The target was a thioredoxin-dependent peroxiredoxin from Variovorax.

Target sequence: MTSSAPLFESNDIADAVFAATGVPARAKRVGDLAPDVTLPDAYGRPVRLSDAWHRGPLVLVFYRGGWCGYCNLQLRAWQRQADDLARLGATLLAISPQTPGNSMDTAADNQLAFTVLSDSGLDAANGFDLAFTLPPDLVDFYGTVGTDIPVLNGNGLWVLPVPATYVIDEEGRIRFAHIEEDIRRRAEPLEVLGVIAQMVRDRGVAAVADQGREAGGRL

Starting minibinder sequence: MTKMEAFERFYELLQESGSDEEHRRRAVPVFRQYKRDNPDEGRKLQKFADRKGIESDDDLLFAFEHL

A model of the two together, with the target as the first chain:
Amino acid sequence: MTSSAPLFESNDIADAVFAATGVPARAKRVGDLAPDVTLPDAYGRPVRLSDAWHRGPLVLVFYRGGWCGYCNLQLRAWQRQADDLARLGATLLAISPQTPGNSMDTAADNQLAFTVLSDSGLDAANGFDLAFTLPPDLVDFYGTVGTDIPVLNGNGLWVLPVPATYVIDEEGRIRFAHIEEDIRRRAEPLEVLGVIAQMVRDRGVAAVADQGREAGGRL
Amino acid sequence: MTKMEAFERFYELLQESGSDEEHRRRAVPVFRQYKRDNPDEGRKLQKFADRKGIESDDDLLFAFEHL
């Protein structure tokens, strides 16, 4: 009797995407310093990640491209929470391997007001150790269904990030990381907002305690 | 039903389901409605299914979710 778990002709295709990439074992994680890269936004203007995190907590959302259904769902969910994120003093940057022009189309199609960045050279995906080259069976899968990832992303590569969500503090340290090979599962924006709210409260409590020590130990 | 509406339902069902098999059973009706509402996409998916010998919408749904 066959297992109920296999979904494709070959389990190796699903396993190659979800387990055999090695990305969850090597990706940047909580406690690591975030790599500082500069990426163009949808208009081609340079955005340095460290400039963003020095202004307040930084949320990075790595997604596969505008062709990806769960990615678009995640981006729209973040748009619904973008004002609350901004009220916490946080910035959100969404990053994919798409060109600036294709990134603009993604932002327009999802009515996004937050900045989308083009990582067509994979500087950010490689810096966070999120990138993998699609194995031949997966390339065949996408080619058969007409999803030509190198063309759709515009960078000519069969390379994708594993989708990930990070929160980076003002010193460039990763305080939250969600990296899962099952591309259907994503960090919930409300969960991430809760993490940021706690970080902000902890910073405020530490600042008040320091002032209290200087002024006589009030707290 | 639009693609995004279908994916919203897939996500809701995924969170409610205790297994991939349960998810597929619950999500297949949504997937079938999406294909009916989007015939060009349905034709692309059917060509893939025919080429790979996929005979069930359960398996085809899994492929669709990863596109």

All structures and binding effects described here were predicted by computation, not measured in a laboratory.

## Mutant 1: Leu67→Phe

The Leu67→Phe mutant, modelled in complex with the target, seemed no different as a binder. At the binder's C-terminus, leucine had rested against target Phe141, Tyr142 and Val145. Phenylalanine traded Val145 for target Phe8 and Leu138, and its backbone hydrogen-bonded to target Arg64 and Tyr142. Other binder residues both gained and lost contacts, so the changes may have cancelled. The starting design remained the parent sequence.

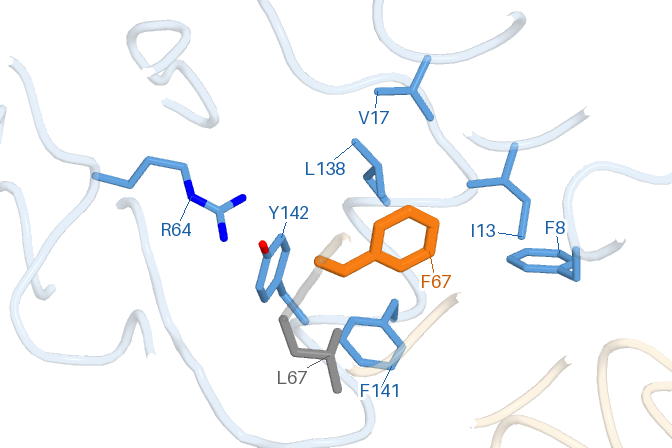
Leu67→Phe near target Phe8, Phe141 and Tyr142, with the old binder laid onto the new pose (old side chain gray, new one orange, target residues blue). Here and below, any dashes link polar atoms that lie close in one sampled model; only those that persist from model to model count as bonds in the text.

## Mutant 2: Tyr11→Ile

Tyr11→Ile was predicted to weaken affinity and was dropped. In binder helix 1, tyrosine had touched target Tyr70 and Leu73 and hydrogen-bonded to target Glu188. Isoleucine kept the hydrophobic contacts but lost Glu188, suggesting that tyrosine's reach and hydroxyl mattered.

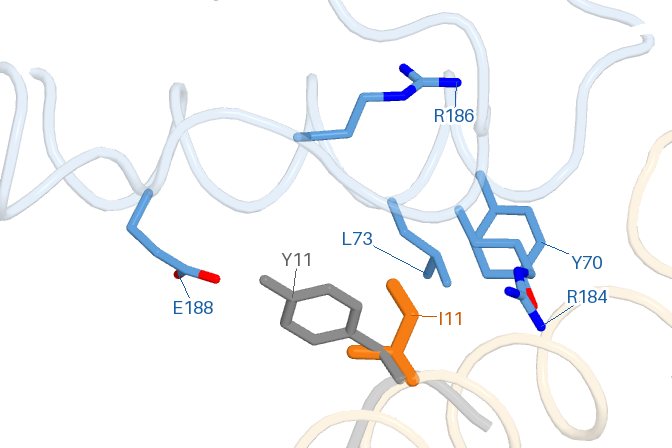
Tyr11→Ile with target Tyr70, Leu73 and Glu188.

## Mutant 3: Glu65→Val

With Glu65→Val in place, binding was expected to decrease relative to the parent sequence. This helix 4 glutamate had formed a hydrogen bond with target Tyr70 and a salt bridge with target Arg184. Valine still touched both but could make neither polar interaction, a likely cause of the decline. Glutamate stayed.

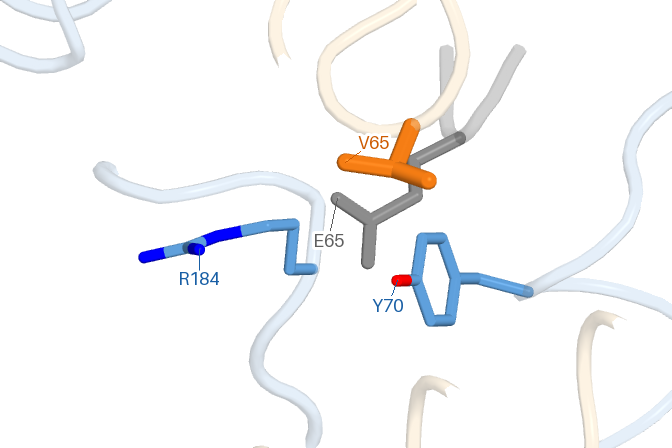
Glu65→Val with target Tyr70 and Arg184.

## Mutant 4: Glu65→Leu

The predicted effect of Glu65→Leu on binding, judged against the parent sequence, was a reduction. Leucine only grazed target Tyr70 and Arg184 and was not kept. Since leucine suits helices better than valine, the shared loss of polar bonding seemed a better explanation than helix stability.

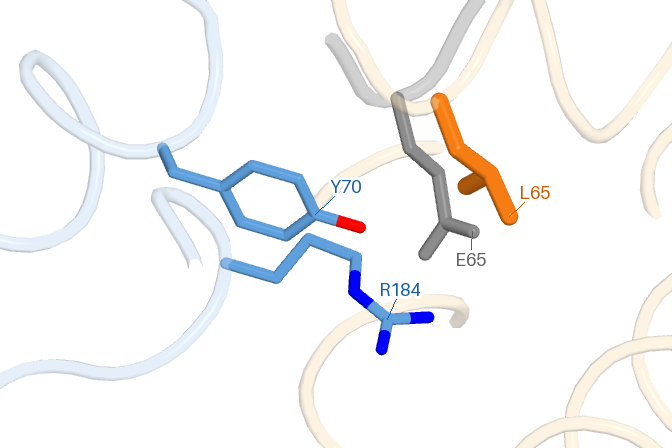
Glu65→Leu beside target Tyr70 and Arg184.

## Mutant 5: Ala63→Thr

Given Ala63→Thr, the binder was predicted to bind equally well. Alanine in helix 4 had touched target Phe141, whereas threonine met target Val145. This was apparently an even exchange, and the parent sequence stood.

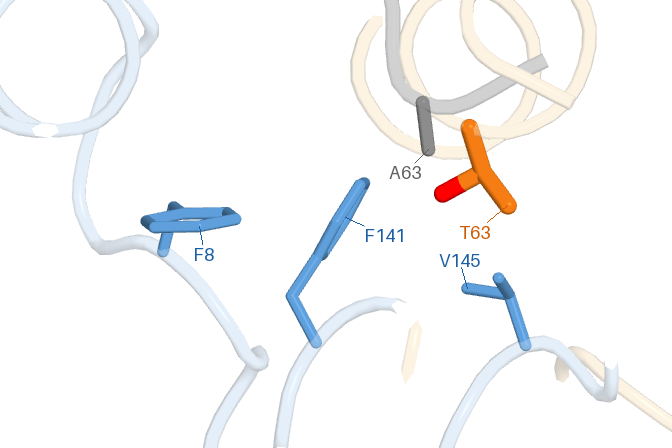
Ala63→Thr with target Phe8, Phe141 and Val145.

## Mutant 6: Phe62→Lys

Modelled with the target, the Phe62→Lys mutant appeared to be a far stronger binder, and it became the parent sequence. In helix 4, phenylalanine had lain against target Phe8, Ala14 and Phe18. Lysine instead ran along target loop residues Ser10 and Asn11, hydrogen-bonding to the Ser10 backbone. A flexible chain ending in an amine plausibly suited this polar loop.

Elsewhere, binder Lys47 reached target Thr144, and the backbones of binder Leu67 and target Gly69 formed a hydrogen bond. Target Arg184 lost its salt bridge to binder Glu65 and its contact with binder His66. The gain may therefore have reflected a wider adjustment of the interface.

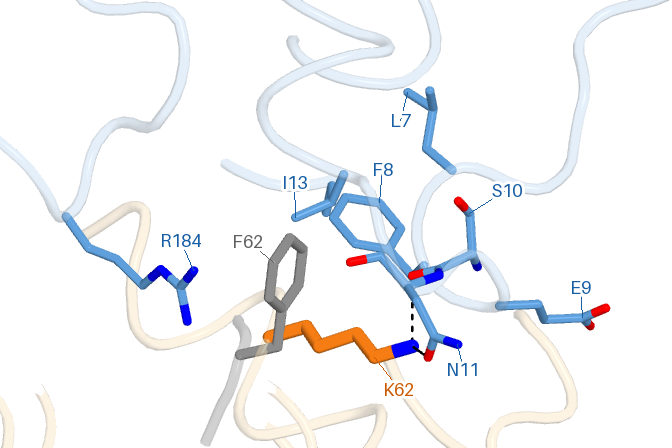
Phe62→Lys with target Phe8, Ser10 and Asn11.

## Mutant 7: Phe10→Tyr

Phe10→Tyr lowered the predicted affinity and was set aside. Either ring at this helix 1 position merely brushed target Tyr70, so the contacts did not explain the loss.

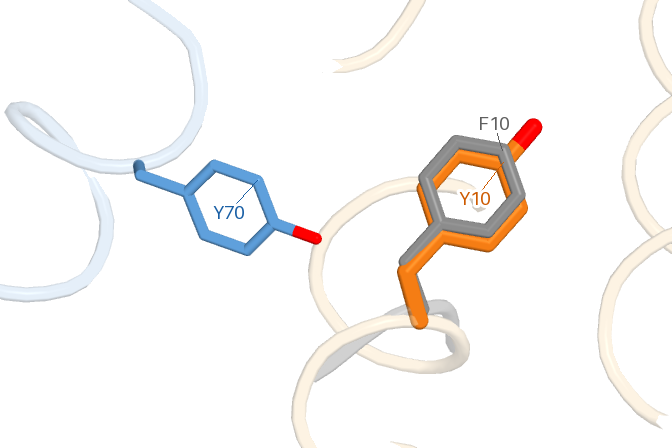
Phe10→Tyr near target Tyr70.

## Mutant 8: His66→Phe

Once His66→Phe was introduced, binding was expected to stay level with the parent sequence. In helix 4, histidine had contacted target Ile13, Ala14 and Ile183; phenylalanine exchanged Ile13 for target Val17 and Phe18. Both residues hydrogen-bonded through their backbone to target Arg64 and Tyr142, perhaps explaining why either ring served. Histidine was retained.

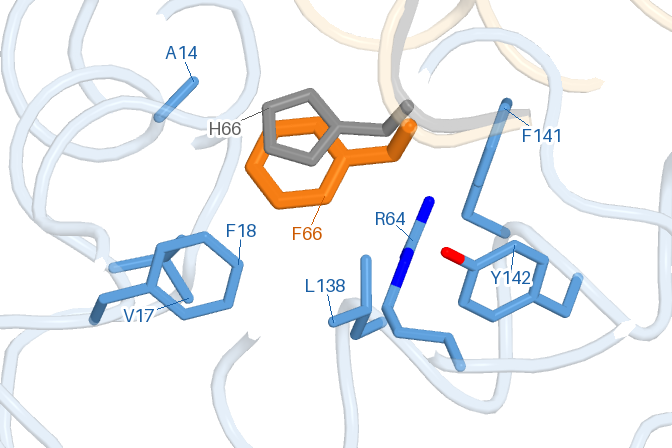
His66→Phe with target Ala14, Val17, Phe18, Arg64 and Tyr142.

## Mutant 9: Ala63→Phe

Judged against the parent sequence, the computed effect of Ala63→Phe on binding was an improvement. The partner remained target Phe141, but an aromatic ring probably covered that hydrophobic surface more fully than alanine or threonine could. The mutation joined Lys62 in the new parent sequence.

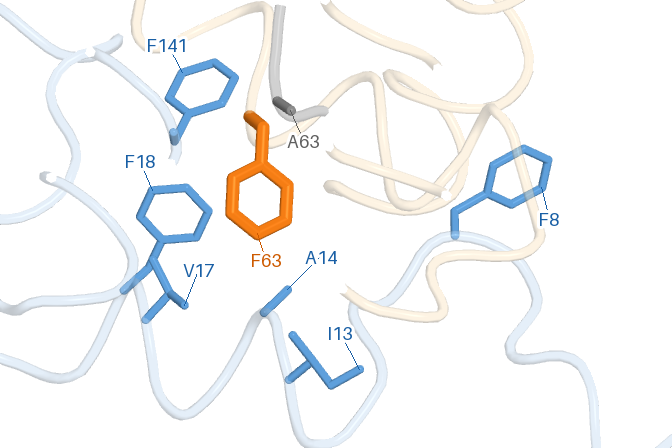
Ala63→Phe with target Phe8, Val17, Phe18 and Phe141.

## Mutant 10: Asp59→Asn

With Asp59→Asn made, the binder was expected to hold the target just as well. This helix 4 residue moved from target Ser10 to neighbouring Asn11, and its negative charge seemed dispensable. The mutation was not carried forward.

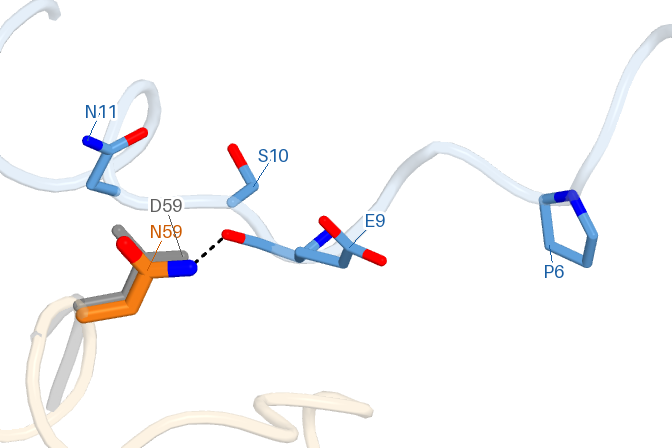
Asp59→Asn near target Ser10 and Asn11.

## Mutant 11: Phe7→Ser

In the modelled complex, the Phe7→Ser mutant seemed a far weaker binder and was discarded. The helix 1 ring had covered target Gly69 and Tyr70. Serine touched target Gly69 and Leu73 but lost Tyr70. Glycine leaves room for a large neighbour, and small, polar serine probably left that space poorly filled. A restored salt bridge between binder Glu65 and target Arg184 did not compensate.

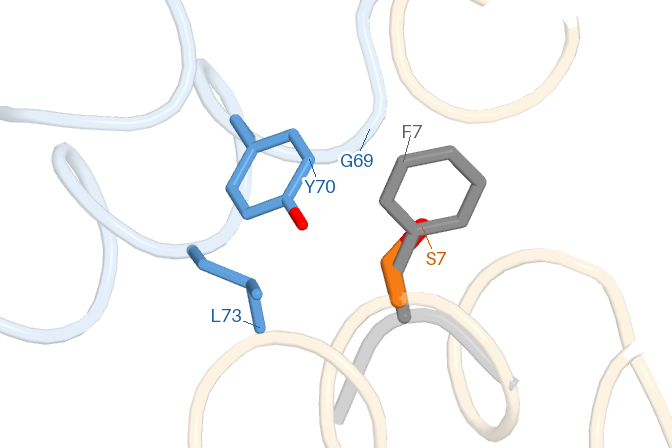
Phe7→Ser with target Gly69, Tyr70 and Leu73.

## Mutant 12: Asp58→Tyr

Asp58→Tyr left the predicted affinity about as it was and was not adopted. Neither residue at this helix 4 position made lasting contact with the target. Binder Lys62 gained contact with target Ala14, while binder Arg24 approached the like-charged target Arg184, without evident net effect.

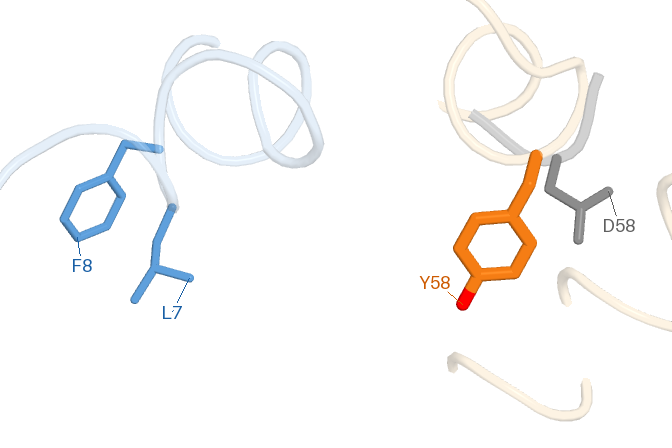
Asp58→Tyr with target Leu7 and Phe8.

## Mutant 13: Arg24→Pro

After Arg24→Pro, binding was expected to fall sharply relative to the parent sequence, which was kept. Neither residue engaged the target steadily, yet the binder shifted. Binder Lys3 lost its hydrogen bond to the target Trp67 backbone, binder Met4 left target Leu73, and binder Tyr11 lost its hydrogen bond to target Glu188. Proline lacks the amide hydrogen a helix needs, so it probably distorted helix 2 and thereby displaced helix 1.

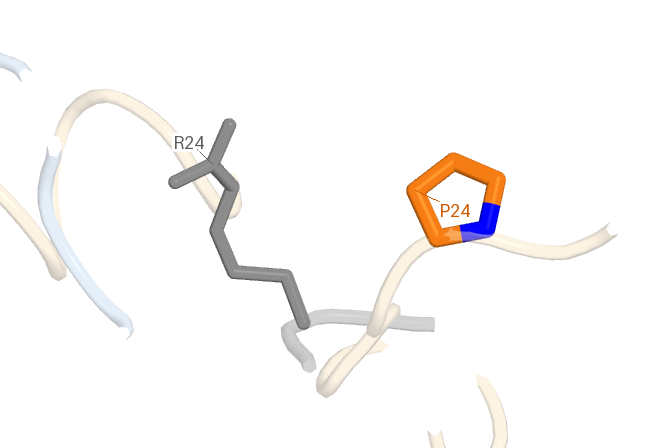
Arg24→Pro, with the old binder laid onto the new pose and no target residue near enough to draw.

## Mutant 14: Gln15→Arg

The computed effect of Gln15→Arg on binding was neutral, and the parent sequence was unchanged. Glutamine in helix 1 had only skimmed target Glu188. Arginine found no steady partner despite its complementary charge, so little appeared to be lost or gained.

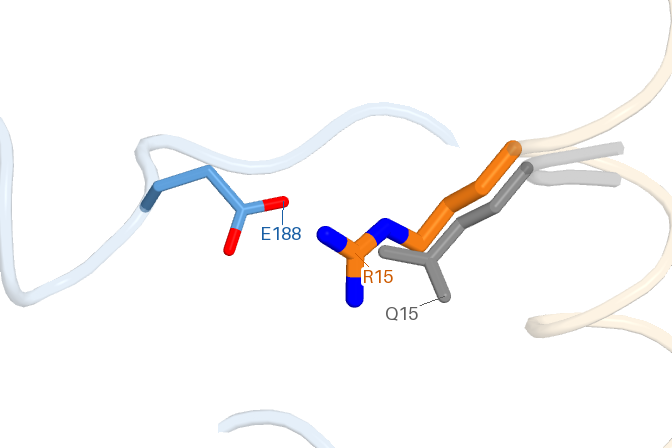
Gln15→Arg near target Glu188.

## Mutant 15: Arg24→Trp

Carrying Arg24→Trp, the binder was predicted to bind about as well as the parent sequence, so arginine stayed. Where arginine had lacked a steady partner, tryptophan made only glancing contact with target Arg184. Tolerance of so different a side chain supported the inference that proline had acted through the backbone.

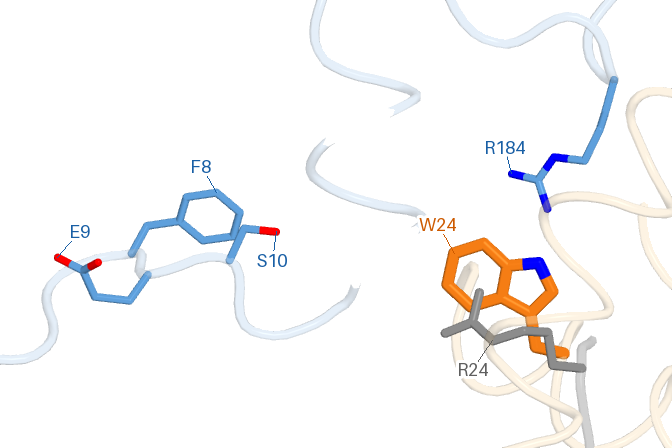
Arg24→Trp with target Phe8, Glu9, Ser10 and Arg184.

## What the target wanted

The best design combined Phe62→Lys and Ala63→Phe. It was predicted to bind far better than the start, with a confidently modelled interface.

Final sequence: MTKMEAFERFYELLQESGSDEEHRRRAVPVFRQYKRDNPDEGRKLQKFADRKGIESDDDLLKFFEHL

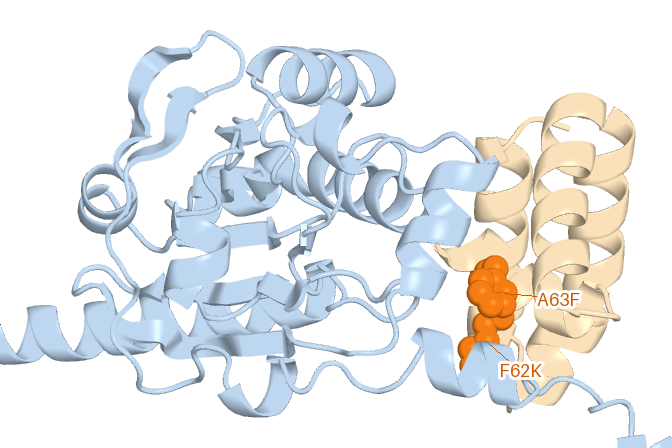
The final complex, with the target pale blue, the binder pale orange, and the Phe62→Lys and Ala63→Phe side chains as orange spheres.

In binder helix 1, the predictions favored an aromatic ring at position 7 over target Gly69 and Tyr70, and tyrosine at 11 reaching target Glu188. In helix 4, they favored a large hydrophobic group at 63 against target Phe141 and glutamate at 65 hydrogen-bonding to target Tyr70. They also favored lysine at 62, although its loop contacts were not evident in the final model.

Helix 3 was never mutated, but it placed binder Leu45 and Phe48 on target Phe141, and paired binder Arg51 and Lys52 with target Asp140. The binder changes to avoid, by these predictions, were a small polar residue at 7, tyrosine at 10, aliphatic replacements at 11 or 65, and proline within helix 2, even away from the interface.